Designing a minibinder against a Clostridium perfringens HTH cro/C1-type domain-containing protein

Target sequence: MYISMDDKICKRIKDLLHINNIPFNTLSNFLNMEEEKLDNILNGNEKICISDFEKICILFKCPMDKMLDFKNEFKVEPSIVSLLNDKTVSADELMKLIFYINNISINIEMMEHILINK

Starting binder: SLEEIRELREEMKRSLTEALDFLIRVAEDDDVDEEEVKAEIREKTSVLKELNEVFAYLKYQLKEGSQ

A model of the two together, with the target as the first chain:
Amino acid sequence: MYISMDDKICKRIKDLLHINNIPFNTLSNFLNMEEEKLDNILNGNEKICISDFEKICILFKCPMDKMLDFKNEFKVEPSIVSLLNDKTVSADELMKLIFYINNISINIEMMEHILINK
Amino acid sequence: SLEEIRELREEMKRSLTEALDFLIRVAEDDDVDEEEVKAEIREKTSVLKELNEVFAYLKYQLKEGSQ
């Protein structure tokens, strides 16, 4: 399943990369994707696989429906991924840890809703 | 069961706190042994990944057991 990357989605993701100081090659390594392919996706020249799009959403702790929502104000807060810089030891491995930290946070919130509703 | 969800939530909160404290320490500390840091990153990543898998299983069970 693939998602077409229009200009608004591409700009939103590029803005998130800029705000969080994520190097392009770090994102490409995280997605296990060649930089040329990622460049084509982020410029709207290639569709993105839904699983890769979901990974980007989790990395920024932003639900997919909010990432695709252009009718409401999109509030962007720096995620913990912004703690990485070019001096960070093992940045690629820390990126994976940050992804799972964000995924855990999302799942905790989901469990809160489950427990409240019953 | 809802009891298992409650127990998992508390475990996730604890593991999350430990991972965040570690991440902050790595970002601030300049006397880091690179090999020791990599080993700890892999350990914490594995723990969080496993907890996420347990949650996926419990969600599946709740759907089947809600009848």

The site is a largely helical stretch of the target from I80 to K118, where hydrophobic side chains such as L97, I101, I104 and M111 mix with polar ones such as E93, N107 and E112. The 67-residue binder lays two helices along it, so residues numbered 80 or higher below always belong to the target. All structures and outcomes here are model predictions, and none has been measured in an experiment.

Round 1. With L8->Y, R9->F and E34->Q, the binder underperforms badly in silico. L8 had touched target M111, E34 had touched V89, and R9 had lain across M111 and L115 while forming a salt bridge with E112. The variant cannot be placed reliably. Lost charge pairing or aromatic crowding near M111 could be responsible, but no swap is isolated.

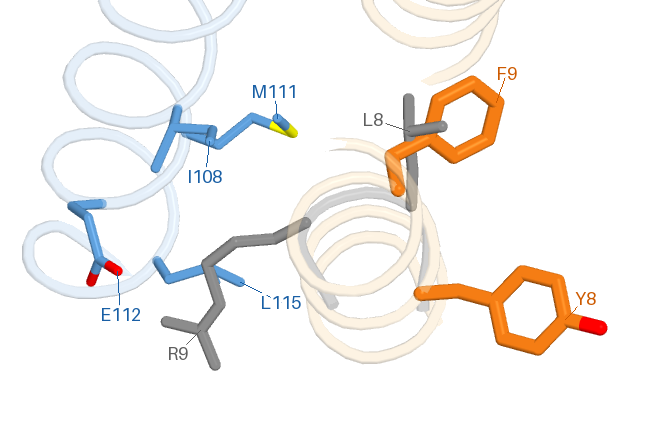
R9->F and L8->Y, overlaid on the earlier pose near target I108, M111, E112 and L115, with old side chains gray, new ones orange and target residues blue. Throughout, dashed lines are the polar contacts of just the one model drawn; the description keeps to bonds found in a majority of the models.

Round 2. L2->K, E34->D and K49->Q leave predicted binding essentially unchanged. Position 2 trades contact with target K118 for a hydrogen bond to the N117 backbone, and Q49 still meets Y100. The shorter D34 lets go of V89, but binder D29, V32 and D33 pick up contacts nearby, perhaps compensating. The starting design stays.

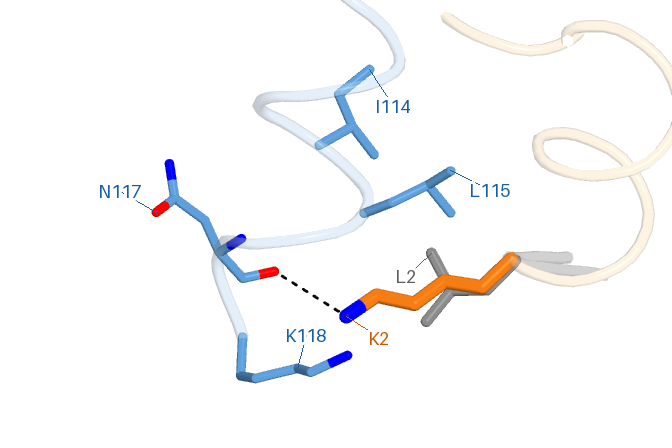
L2->K beside target I114, L115, N117 and K118.

Round 3. N52->W comes out behind in the prediction. In helix 2, N52 had hydrogen-bonded to target N107 and touched N103 and I104. Tryptophan retains only N103, and binder F55 loses I114. A small polar side chain seems to fit better between these asparagines.

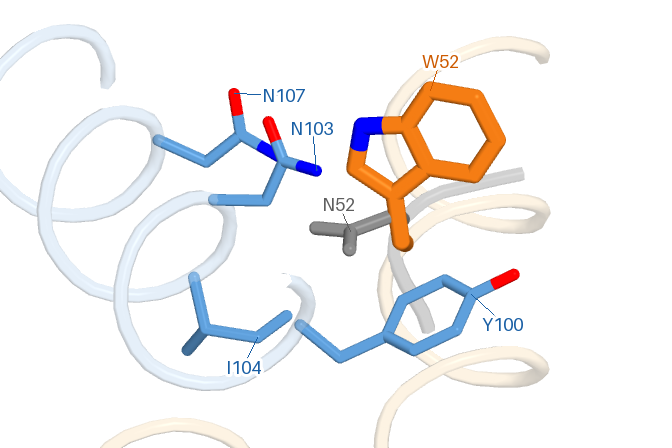
N52->W among target Y100, N103, I104 and N107.

Round 4. D30->P makes no real difference in silico and is dropped. This loop position had no stable contact with the target, and proline only grazes V89, while binder K38 loses S90.

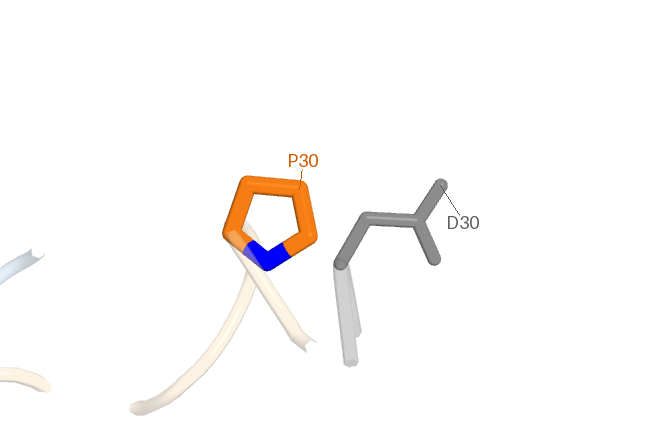
D30->P, with no target residue close enough to draw.

Round 5. I41->S improves predicted binding and gives a new best design so far. In helix 2, isoleucine had touched target E93, L94 and L97, whereas serine keeps only E93. However, binder V37 now reaches L94, R42 rests against E93, and the V26 backbone hydrogen-bonds to K87. The smaller side chain may let this end of the binder settle closer.

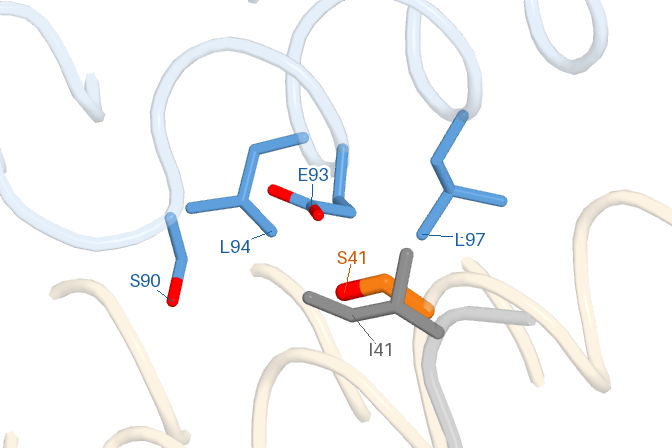
I41->S facing target S90, E93, L94 and L97.

Round 6. For L8->N, the predicted effect is neutral. Asparagine touches target M111 as leucine did, and binder K59 gains M110. This helix 1 position apparently need not be hydrophobic, but L8 is retained.

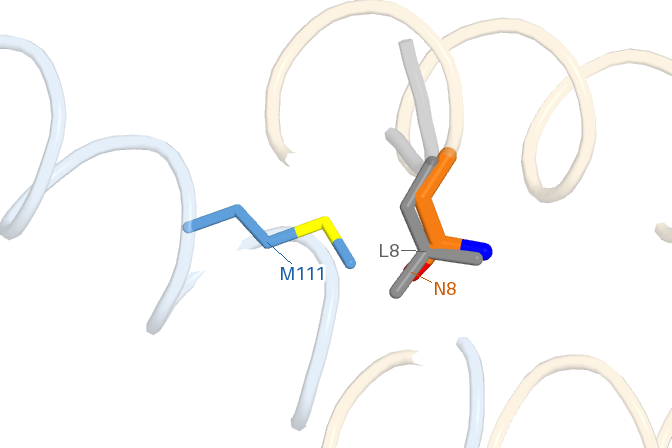
L8->N next to target M111.

Round 7. Together, M12->L, R14->V and T45->I reduce predicted binding. Position 12 keeps target I104, I108 and M111 but loses N107, and position 14 has no lasting contact either way. I45 adds K96 and L97 to Y100, yet binder R6, V37 and S41 all lose contacts. This round alone cannot assign the cost.

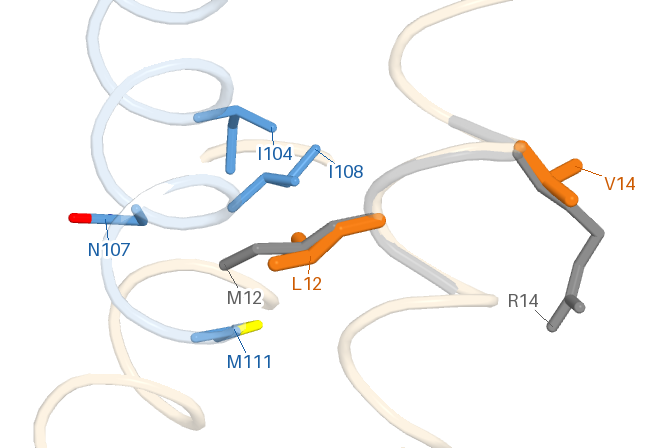
M12->L and R14->V, shown with target I104, N107, I108 and M111.

Round 8. K49->Q alone ties with the best design so far in the prediction and is not kept. Both side chains lie against target Y100, so the positive charge appears dispensable.

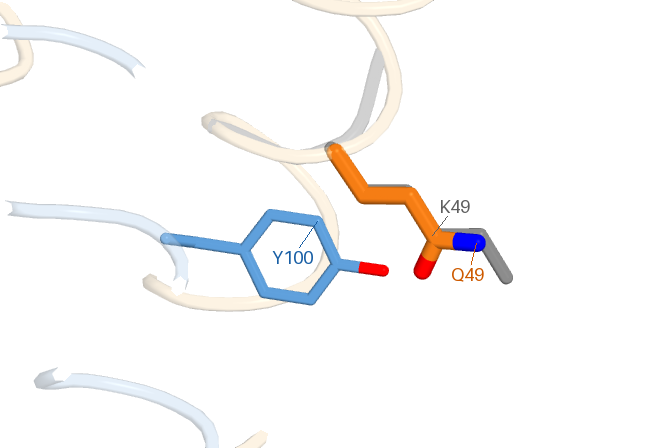
K49->Q alongside target Y100.

Round 9. Predicted binding holds level with R42->Q, T45->I and F55->Y, and none is adopted. Q42 still touches target E93 but cannot form the salt bridge. Y55 keeps N107 and M111 while giving up M110 and I114. I45 again adds K96 and L97, possibly offsetting those losses.

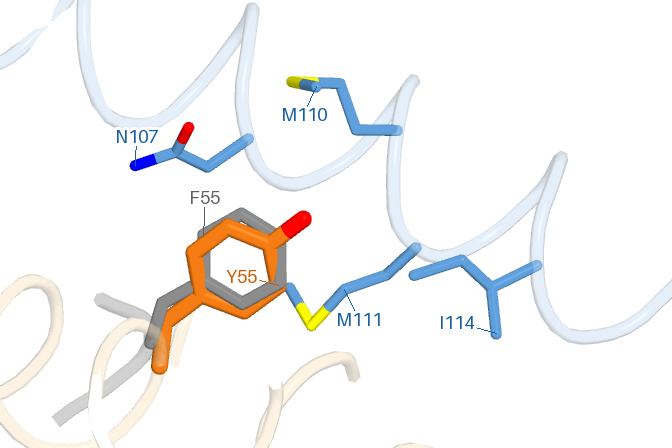
F55->Y near target N107, M110, M111 and I114.

Round 10. L48->F brings no clear change in silico and is set aside. The ring adds target L97 to leucine's contacts with Y100, I101 and I104. Binder L16 and N52 both lose I104, however, so the gain and losses may cancel.

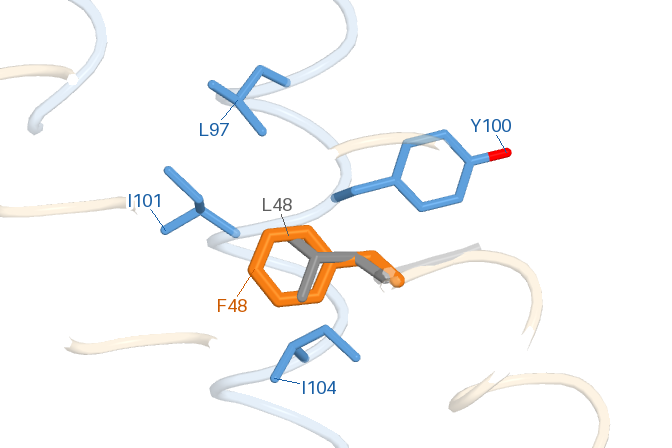
L48->F among target L97, Y100, I101 and I104.

Round 11. V54->Q leaves the prediction where it was. Neither side chain makes lasting contact with the target from this helix 2 position, which probably explains the tolerance. V54 stays.

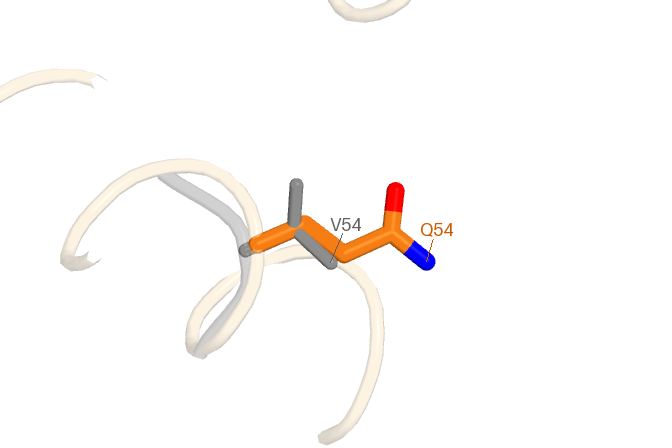
V54->Q, with no target residue within drawing range.

Round 12. The predicted effect of R6->L is negligible, so R6 remains. Both residues touch target L115 from helix 1, suggesting that arginine's hydrocarbon stem serves as well as leucine here.

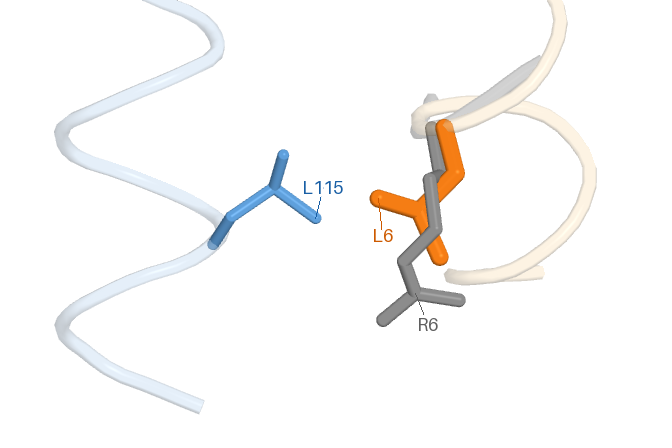
R6->L beside target L115.

Round 13. T45->P falls far behind in the prediction. Proline keeps target Y100 and adds L97, but binder V37 loses L94, and K38 loses S90 and E93. Proline cannot donate a backbone hydrogen bond, so it likely distorts helix 2 and displaces the preceding turns.

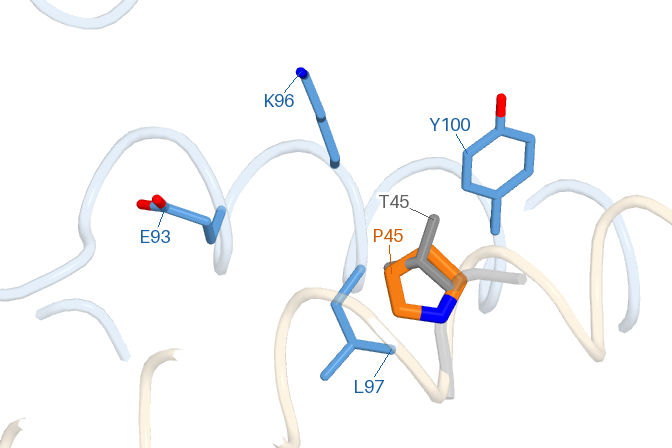
T45->P facing target E93, K96, L97 and Y100.

Round 14. On its own, M12->L underperforms in silico. As in round 7, leucine keeps target I104, I108 and M111 but misses N107. Binder V26 loses its hydrogen bond to K87 and F55 loses I114, despite new contacts at F22 and S41. Methionine's longer, flexible chain seems the better fit, and this swap could account for the round 7 result.

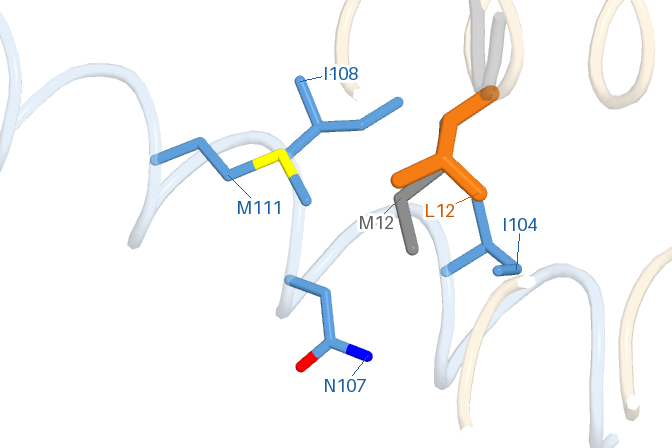
M12->L among target I104, N107, I108 and M111.

Round 15. The predicted effect of R9->I, M12->Y and V37->T is negative. I9 keeps target M111 but loses E112 and L115, Y12 loses I104 and N107, and T37 leaves L94 to skim V89 and S90. Binder F22 and L23 reach L94 instead. The result fits a preference for methionine at 12, although any of the swaps could contribute.

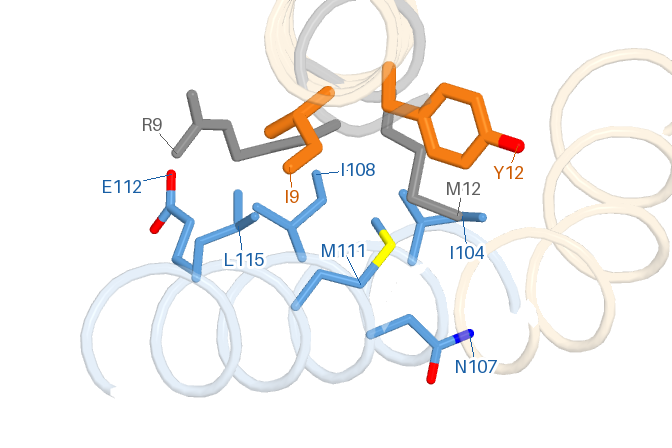
R9->I and M12->Y with target I104, N107, I108, M111, E112 and L115.

Round 16. The combination of I5->L, D30->P and K49->Q outperforms the best design so far in silico, and all three are carried forward. In helix 1, L5 adds target I114 to the M111 and L115 contacts. Position 30 still only brushes K87, and Q49 stays against Y100. The other two swaps were neutral singly, so L5's wider hydrophobic reach is a plausible cause, but it is never tested alone.

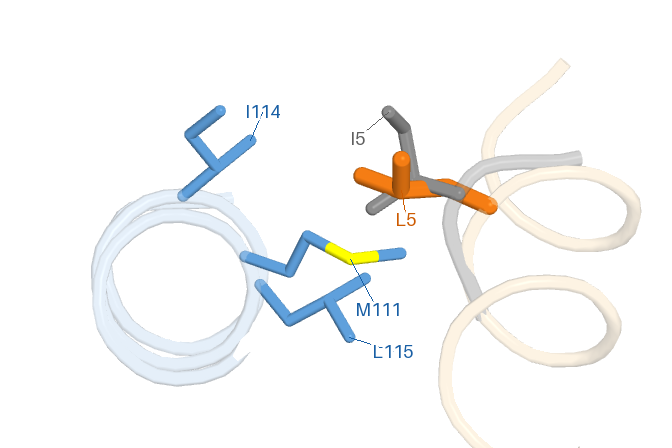
I5->L against target M111, I114 and L115.

Round 17. Predicted binding is unchanged by F22->H, which is not kept. Phenylalanine had rested on target L97, while the more polar histidine only skims L94 and L97. Binder V26 gains L94, which may make up the difference.

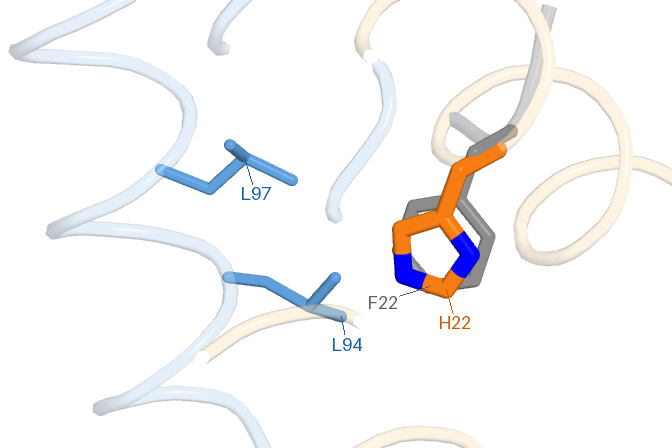
F22->H near target L94 and L97.

Round 18. L48->F, now on the round 16 design, comes out ahead in the prediction and is adopted. As in round 10, the ring adds target L97 and binder N52 loses I104. This time L16 keeps I104, T45 gains K96, and Q49 hydrogen-bonds to Y100. The value of the larger ring apparently depends on the rest of the binder.

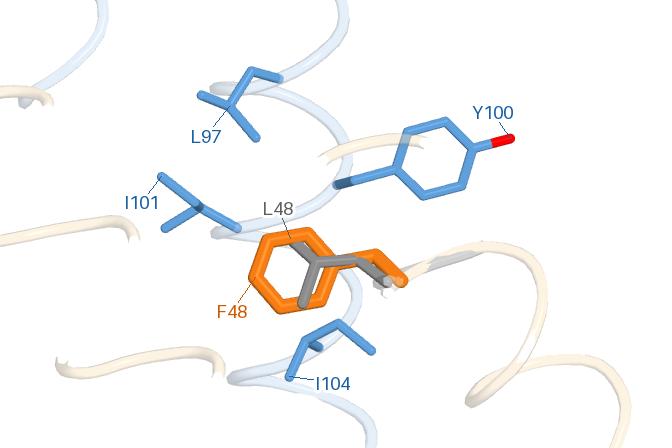
L48->F with target L97, Y100, I101 and I104.

Round 19. L16->I, A19->R and L62->V sharply reduce predicted binding. L16 had covered target I101, I104 and S105, A19 had touched I101, and L62 had no stable contact. No reliable pose emerges to explain the result. A long, charged arginine against hydrophobic I101 is one suspect, and altered branching at 16 is another.

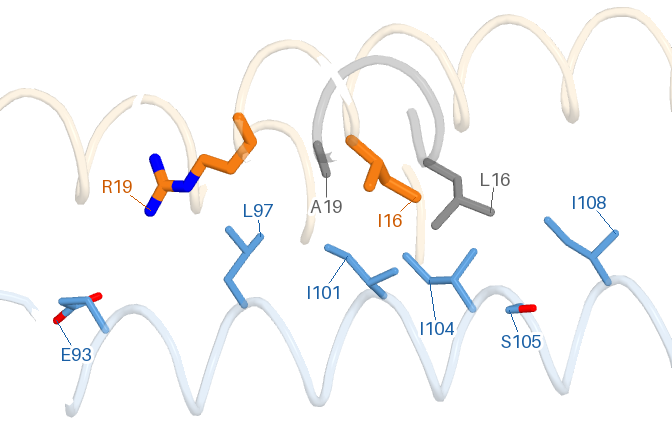
L16->I and A19->R with target E93, L97, I101, I104, S105 and I108.

The best design overall is that of round 18, carrying I5->L, D30->P, I41->S, L48->F and K49->Q. It far outperforms the start in silico, and its interface is predicted with confidence.

Final binder: SLEELRELREEMKRSLTEALDFLIRVAEDPDVDEEEVKAESREKTSVFQELNEVFAYLKYQLKEGSQ

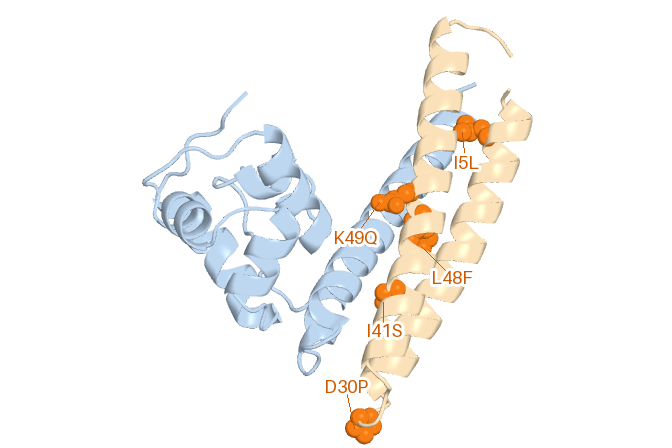
The final complex, with the target pale blue, the binder pale orange and side chains that differ from the start as orange spheres.

The predictions favor hydrophobic cover along this target's helical face. Binder L16, A19, L20 and F48 surround target I101, with F48 also reaching L97, Y100 and I104. Methionine at 12 spans I104, N107, I108 and M111, while L5 and F55 cover the M111 end. At the other end, small serine is preferred to isoleucine at 41, with V37 covering L94.

The favored design also gives polar target residues matching partners. N52 hydrogen-bonds to N107, Q49 to Y100, and E34 to the T88–S90 backbone and the S90 side chain. K13 and R42 form salt bridges with E112 and E93, though the latter was lost in a neutral combination. Positions 6, 8, 22, 30 and 54 tolerate the substitutions tried.

The predictions argue against proline at 45, tryptophan at 52 and leucine at 12. Aromatics at 8, 9 or 12, isoleucine at 16 and arginine at 19 also merit caution, though they appear only in losing combinations.